Side-chain substitutions in a nanobody against a GntR family regulator

A largely helical surface rich in carboxylates poses a chemical problem: a binder must compensate for the water it strips from charged groups, while accommodating the basic and nonpolar side chains scattered among them. The site examined here, on a GntR family transcriptional regulator from Lactobacillaceae, was such a surface. All structures and binding outcomes were computed rather than measured.

Target sequence: MEFKDNIPIYLQIEDLIRNNIVNNEYHLGDKIPSVRELSLELSVNINTVQKAISNLVDDGIVITKRGQGNFVTEDVSVIDKLRDDQIHEIVEEMYYALSALNLDNDQIISKVKTYIEKKGELKNGKRNRNKGFIIQ

Starting nanobody: EVQLVESGGGLVQAGGSLRLSCAASGFTVGYRRMYWYRQAPGKEREWVAAISRSGTTNYADSVKGRFTISRDNSKNTVYLQMNSLKPEDTAVYYCNVSRPGFLGPPEDYWGQGTQVTVSS

A model of the two together, with the target as the first chain:
Amino acid sequence: MEFKDNIPIYLQIEDLIRNNIVNNEYHLGDKIPSVRELSLELSVNINTVQKAISNLVDDGIVITKRGQGNFVTEDVSVIDKLRDDQIHEIVEEMYYALSALNLDNDQIISKVKTYIEKKGELKNGKRNRNKGFIIQ
Amino acid sequence: EVQLVESGGGLVQAGGSLRLSCAASGFTVGYRRMYWYRQAPGKEREWVAAISRSGTTNYADSVKGRFTISRDNSKNTVYLQMNSLKPEDTAVYYCNVSRPGFLGPPEDYWGQGTQVTVSS
């Protein structure tokens, strides 16, 4: 893994762990790799990893179980918040990218709507969605 | 378009205080990690402080206990309160946000900076 030079590494480790939770690489209550394991895997100083984990514990995203390690929270609302925040960032990035092509708000909505309608027209509930090739 | 406009810099005696502001447009401040950086003459730009989406703050060791980052989401603005200023705090201070890379490569946006000069 390659870290950006101008951002503190521990903040980037925090984001990595958040993303793994949101994308279901880690699930509610899952054990997170130990500080030592993360240090080796990421080639990062143990203290930097510990800082990242401590910050996630302070945010309620990670729970430390004494003598057992660090775990993803079992609090569904915390995970829902993380997911909602990422959805907002994706939508904002999309809005920005389309606005940079000189689309106004109505045009952006229209383009997104048309695309979604085309995807949903997997022969309007007649296709086996999510597996194999989706046709026009 | 993303824009960041810093203000509040100036000349201050050692031990004094300044409050920097970063007015943002083109995105929602409360949904992004926001950063302050500084660049002293002849030195590389260095990280100073960050505020997360949840409001958690982080600081470089050199400013911890003296600087406070905060935000006002209703004004879409981030602040840096600088107390107990030292001559080594003299630098141009920059506000920063990263555009996420979900749809393409991430981009960093920077303001023009505001000069802080701390006289001994």
């Amino acid at each position: 893994m390659e870290f950006k030079d101008n951002i503190p590494i521990y903040l980037q480790i925090e984001d990595l762990i958040r993303n793994n939770i949101v994308n279901n690489e880690y699930h509610l209550g899952d054990k997170i790799p130990s500080v030592r394991e993360l240090s080796l895997e990421l080639s990062v100083n143990i203290n930097t990893v510990q800082k990242a984990i401590s910050n996630l514990v302070d945010d309620g995203i990670v729970i430390t179980k004494r003598g057992q390690g660090n775990f993803v929270t079992e609090d569904v609302s915390v995970i829902d918040k993380l997911r909602d925040d990422q959805i907002h960032e994706i939508v904002e990035e999309m809005y920005y990218a389309l606005s940079a092509l000189n689309l106004d708000n109505d045009q952006i909505i229209s383009k997104v709507k048309t695309y979604i309608e085309k995807k949903g027209e997997l022969k309007n509930g007649k296709r086996n969605r999510n597996k194999g090739f989706i046709i026009q | 378009e993303v824009q960041l406009v810093e203000s509040g810099g100036g000349l201050v005696q050692a031990g004094g205080s300044l409050r920097l502001s970063c007015a943002a447009s083109g995105f929602t401040v409360g949904y992004r990690r926001m950063y302050w950086y500084r660049q002293a003459p002849g030195k590389e730009r260095e990280w100073v402080a960050a505020i997360s989406r949840s409001g958690t703050t982080n600081y470089a060791d050199s400013v911890k206990g003296r600087f406070t980052i905060s935000r006002d989401n209703s004004k879409n603005t981030v602040y840096l309160q600088m107390n107990s200023l030292k001559p080594e705090d003299t630098a141009v201070y920059y506000c920063n946000v990263s555009r996420p890379g979900f749809l393409g490569p991430p981009e960093d946006y920077w303001g023009q900076g505001t000069q802080v000069t701390v006289s001994s």

Residues were numbered sequentially along each chain, without an antibody numbering scheme. All substitutions were in the binder, and each mutant was made from and compared with the best design so far, called the reference.

The Phe102 to Met mutant, altered in CDR3, was predicted to associate about as readily as the reference. Methionine kept the packing against target Ile90 and Glu93 and the backbone hydrogen bond to Glu93, but gave up Gln86 and Glu89. A flexible nonpolar chain apparently sufficed in this pose. The reference was unchanged.

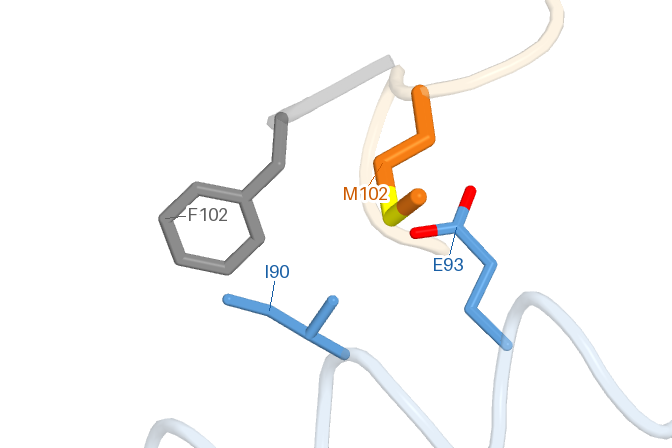
Phe102 to Met near target Ile90 and Glu93, with the old side chain gray, the new one orange and target residues blue. Each close-up shows one of several predicted models, with close polar atoms joined by dashes; the text follows the consensus of the predictions, so the two can differ.

When the binder carried Arg33 to Asn in CDR1 and Phe102 to Asp, its predicted affinity fell. Arg33 had formed a salt bridge with target Asp15, and Phe102 had lain against target Glu89 and Glu93. The mutant could not be placed reliably, although removing a cation and adding an anion plausibly suited this acidic surface poorly.

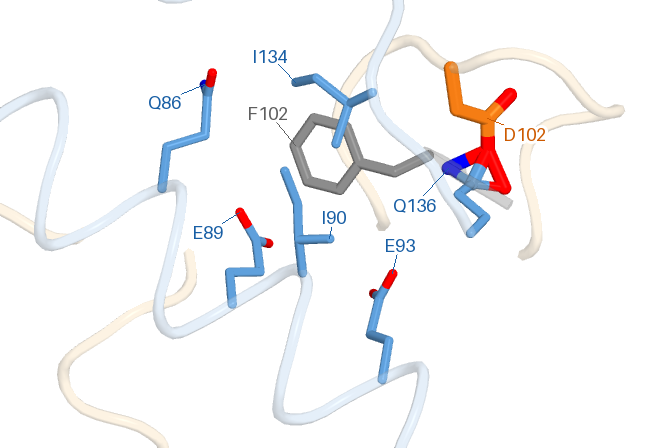
Phe102 to Asp, with target Gln86, Glu89, Ile90 and Glu93.

Tyr31 to His, in CDR1, was a predicted gain for binding. Tyrosine had rested against target His88; the smaller imidazole preserved that contact and added a hydrogen bond to it, which may explain the improvement. This mutant became the reference.

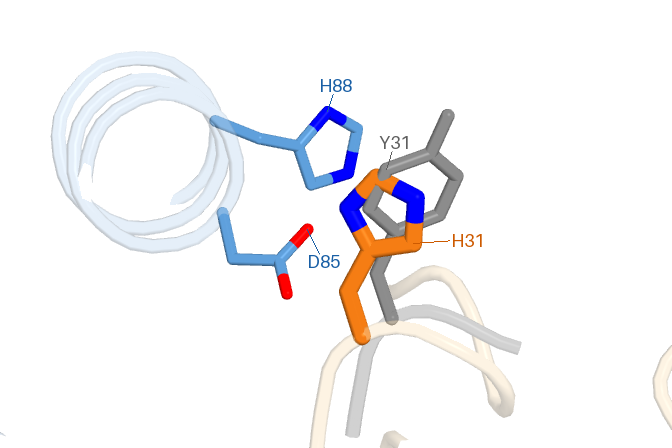
Tyr31 to His beside target Asp85 and His88.

The Phe27 to Trp mutant was modelled as associating far less readily than the reference. This CDR1 phenylalanine had only grazed target Glu92, and the mutant had no dependable pose, so contacts offered no explanation. The larger ring may have disturbed the loop itself.

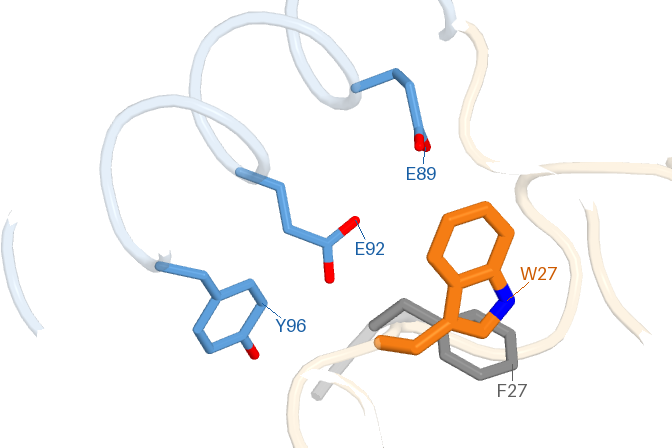
Phe27 to Trp, with target Glu89, Glu92 and Tyr96.

With Gly26 to Met in CDR1 and Glu107 to Tyr in CDR3, computed affinity rose sharply. Met26 lay against target Tyr96, where glycine had offered no side chain. Tyr107 replaced a carboxylate that had no steady partner and hydrogen-bonded to target Glu89. Binder Arg32 also gained salt bridges to target Glu89 and Glu93, while binder Phe102 left target Gln86 and Glu89. Added packing and reduced negative charge could both have helped, and the pair was carried forward.

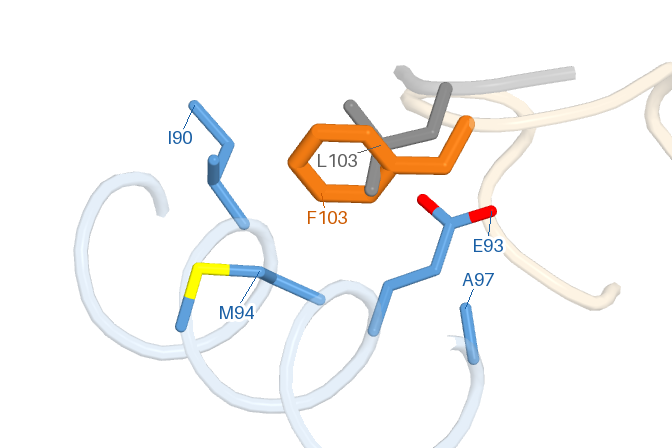
Leu103 to Phe, with target Ile90, Glu93, Met94 and Ala97.

Before that pair was introduced, Arg99 to His with Leu103 to Phe, both in CDR3, had been a predicted loss for binding against the His31 reference. His99 still touched target Glu93, and Phe103 added target Ile90 to the leucine's contacts with Glu93 and Met94, while binder Phe102 lost target Gln86. Losing a positive charge beside Glu93 may have outweighed the extra packing. Neither substitution entered the subsequent Met26 and Tyr107 reference.

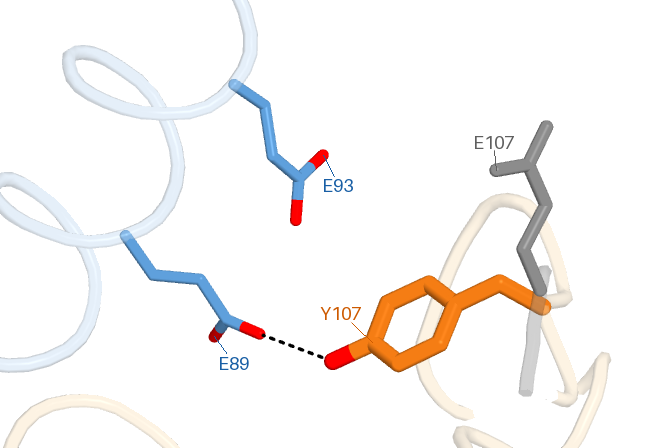
Glu107 to Tyr beside target Glu89 and Glu93.

The Tyr35 to Ile mutant, altered in CDR1, was predicted to associate far less readily than the reference. Both side chains packed against target Ile7, so the contacts did not account for the drop. A branched aliphatic group may have been a poor replacement for the flat ring.

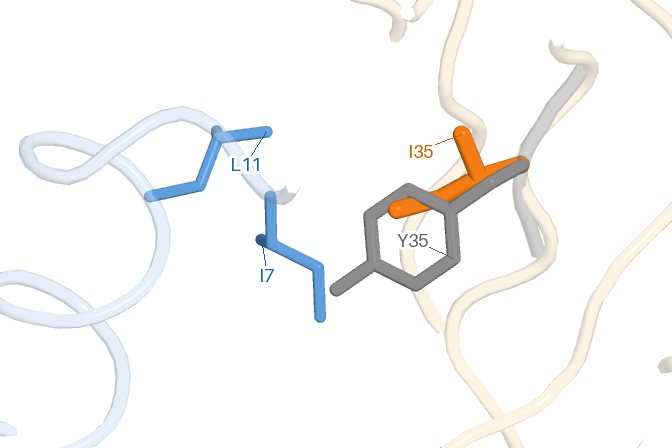
Tyr35 to Ile, with target Ile7 and Leu11.

When the binder carried Phe102 to Ser and Leu103 to Val, its expected affinity fell steeply. In the reference, this part of CDR3 now occupied a different patch, with Phe102 against target Met1, Phe3, Gln12 and Leu16, and Leu103 against target Asp15 and Asn19. The mutant's pose was uncertain, but shrinking both side chains probably removed useful nonpolar surface.

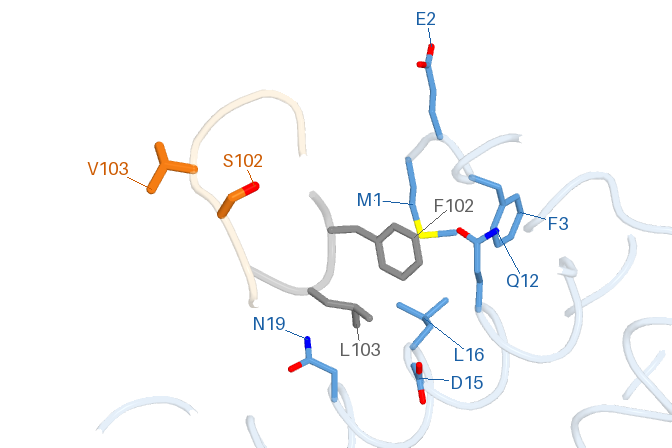
Phe102 to Ser and Leu103 to Val overlaid on the reference pose, with target Met1, Phe3, Leu16 and Asn19.

Ser98 to Thr, in CDR3, was a large predicted loss for binding. Serine had brushed target Lys4 and Ile7, whereas threonine brushed only Lys4. Despite some new contacts elsewhere, binder Arg32 lost its salt bridges to target Glu89 and Glu93, and binder Arg99 lost its bridge to Glu89. The added methyl group seemed to act indirectly, perhaps by shifting the loops.

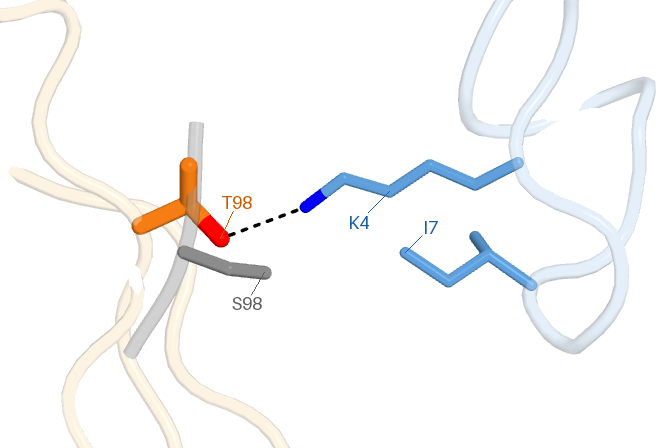
Ser98 to Thr beside target Lys4 and Ile7.

The mutant combining Tyr59 to Arg in CDR2 with Phe102 to Tyr was computed to associate less readily than the reference. Position 59 had no lasting target contact in either form. Tyr102 hydrogen-bonded to target Gln12 but lost Phe3 and Leu16, suggesting that a hydroxyl suited this patch poorly, although Arg59 could also have contributed.

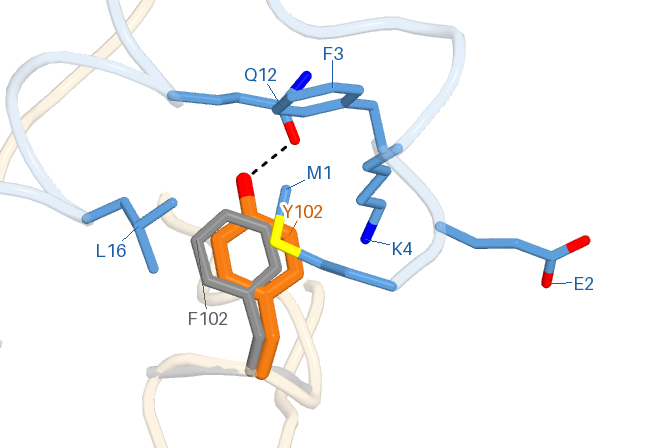
Phe102 to Tyr, with target Met1, Phe3, Gln12 and Leu16.

With Arg53 to Ser in CDR2, predicted affinity rose. A salt bridge to target Glu89 gave way to a hydrogen bond to target Asp85. Binder His31 also engaged Asp85, and binder Thr28 settled against target His88. Because other binder arginines already paired with Glu89, Arg53 may have been dispensable, and a small residue may have let CDR1 sit closer. This mutant became the reference.

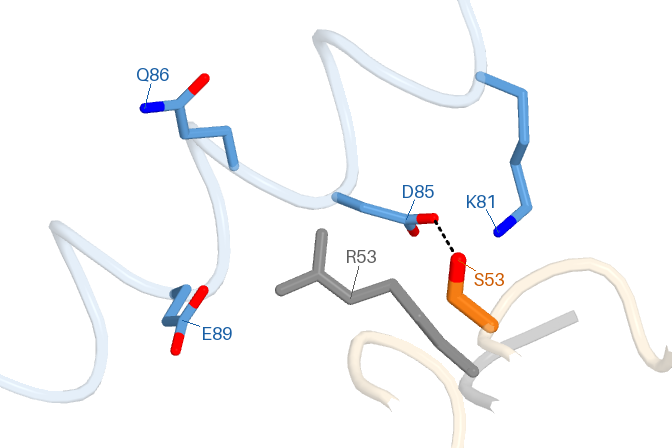
Arg53 to Ser, with target Lys81, Asp85, Gln86 and Glu89.

Arg33 to His with Ser54 to His, in CDR1 and CDR2, was a large computed loss for binding. His33 hydrogen-bonded to target Asp15 in place of the arginine's salt bridges to Glu14 and Asp15. His54 exchanged a hydrogen bond to target Asp59 for contacts with target Arg18 and Leu82. These new interactions apparently did not repay the lost ones.

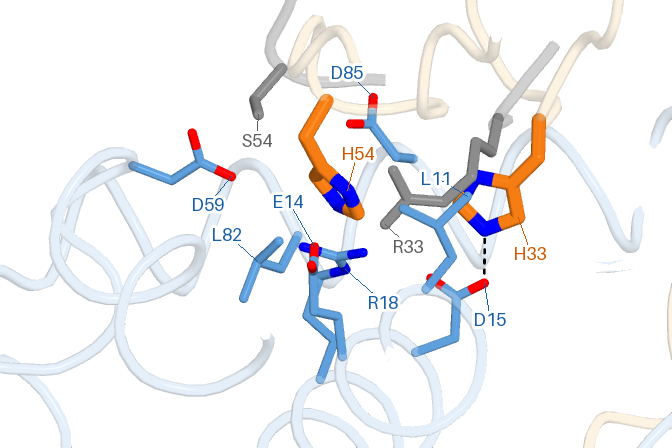
Arg33 to His and Ser54 to His, with target Glu14, Asp15, Arg18 and Asp59.

The Tyr35 to Pro mutant was predicted to associate far less readily than the reference. Contact with target Ile7 disappeared, the pose shifted, and binder Arg33 lost its salt bridges. Proline lacks both the aromatic ring and a backbone NH, and may have distorted the underlying strand.

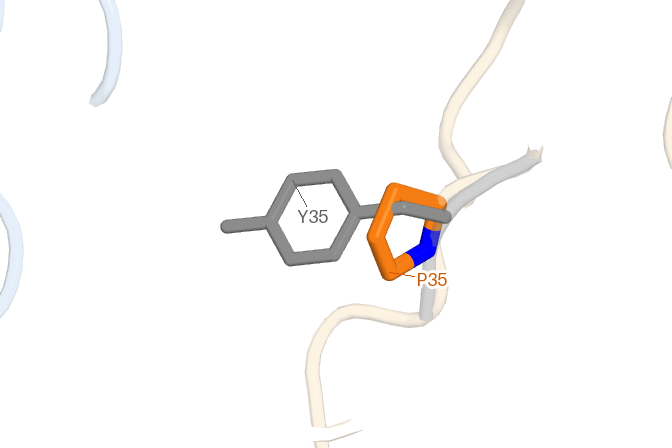
Tyr35 to Pro, with the previous binder overlaid on the new pose and no target residue near enough to draw.

When the binder carried Arg33 to Leu, its modelled affinity fell sharply. Leucine only skimmed target Arg18, losing the packing against Leu11 and the salt bridges to Glu14 and Asp15. This single substitution suggested that arginine's reach and charge outweighed any repulsion from target Arg18.

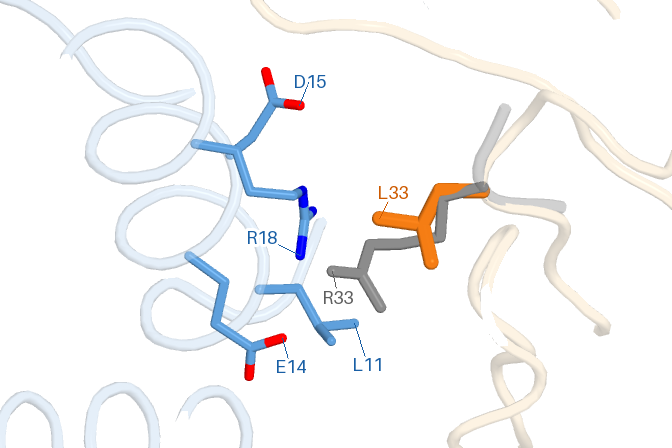
Arg33 to Leu, with target Leu11, Glu14, Asp15 and Arg18.

Ser54 to Val with Phe102 to Leu was a predicted loss for binding. Val54 touched target Asp59 without the serine's hydrogen bond, and Leu102 made only glancing contact with target Leu16 and Asn19, abandoning Met1, Phe3 and Gln12. Either change could have been responsible.

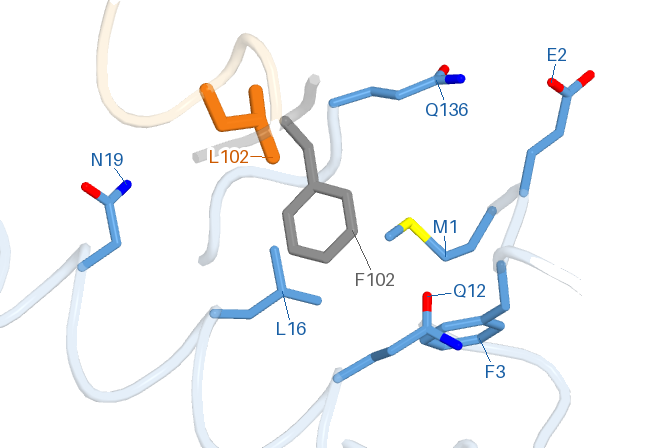
Phe102 to Leu, with target Met1, Phe3, Leu16 and Asn19.

The mutant combining Phe102 to Trp with Leu103 to Arg was expected to associate about as readily as the reference. Trp102 covered target Met1, Asp15, Leu16 and Asn19, taking over the leucine's former partners. Arg103 formed a salt bridge with target Glu89 as binder Arg32 lost its own. These exchanges seemed to cancel, and the reference was retained.

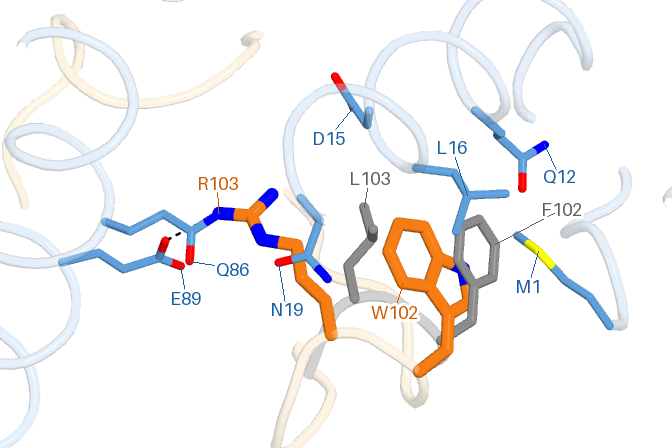
Phe102 to Trp and Leu103 to Arg, with target Met1, Leu16, Asn19 and Glu89.

With His31 to Ile in CDR1 and Asn58 to Asp in CDR2, predicted affinity rose. Ile31 lost the hydrogen bond to target Asp85 but extended its packing from Asp85 and His88 to Glu89. Asp58 kept the hydrogen bond to target Asn55 and added another to Tyr10, despite lying near the like-charged target Glu14. Binder Thr28 gained a hydrogen bond to target His88. The substitutions' effects could not be separated, and both were kept.

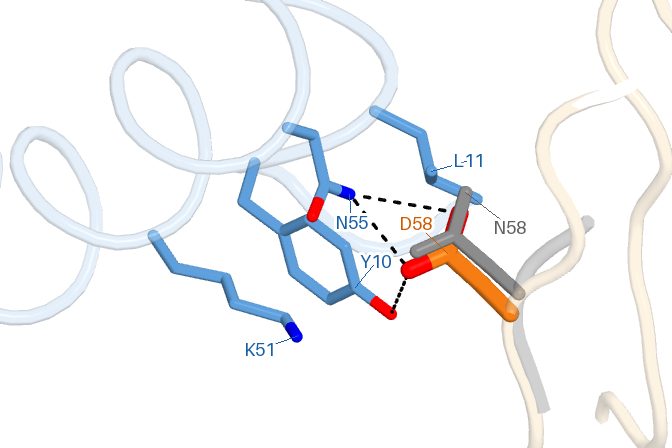
Asn58 to Asp, with target Tyr10, Leu11, Lys51 and Asn55.

The best design differed from the start by Gly26 to Met, Tyr31 to Ile, Arg53 to Ser, Asn58 to Asp and Glu107 to Tyr. It was predicted to bind far better, with a confidently modelled interface.

Final nanobody: EVQLVESGGGLVQAGGSLRLSCAASMFTVGIRRMYWYRQAPGKEREWVAAISSSGTTDYADSVKGRFTISRDNSKNTVYLQMNSLKPEDTAVYYCNVSRPGFLGPPYDYWGQGTQVTVSS

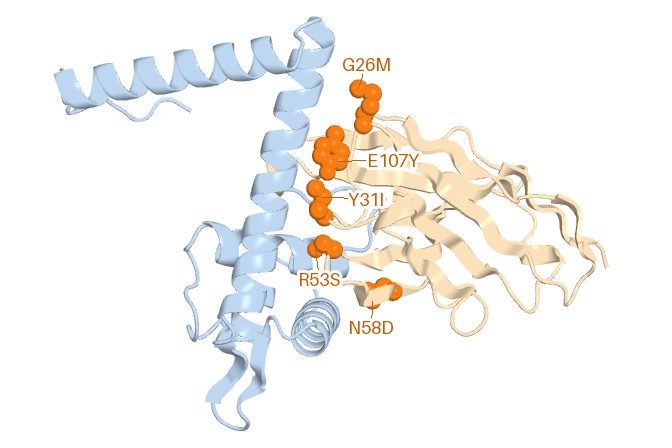
The final complex, with the target pale blue, the binder pale orange and side chains that differ from the start as orange spheres.

Overall, the predictions favored binder arginines placed against target carboxylates: Arg33 at Glu14 and Asp15 most clearly, with Arg32 at Glu89 and Arg99 at Glu89 and Glu93. They also favored Tyr35 against target Ile7 and a large nonpolar residue at position 102, although most evidence there came from paired substitutions. Small polar Ser53 was preferred to arginine, so more positive charge was not always better. Met26 with Tyr107, and Ile31 with Asp58, helped as pairs that combined packing with hydrogen bonding. Binder Tyr37, Trp47 and Asp108 contacted target Asn6, Pro8 and Lys4, respectively, but were never varied. The predictions disfavored the tested replacements of Arg33 and Tyr35, shrinking positions 102 and 103 together, and enlarging Phe27 or Ser98, even where those residues scarcely met the target.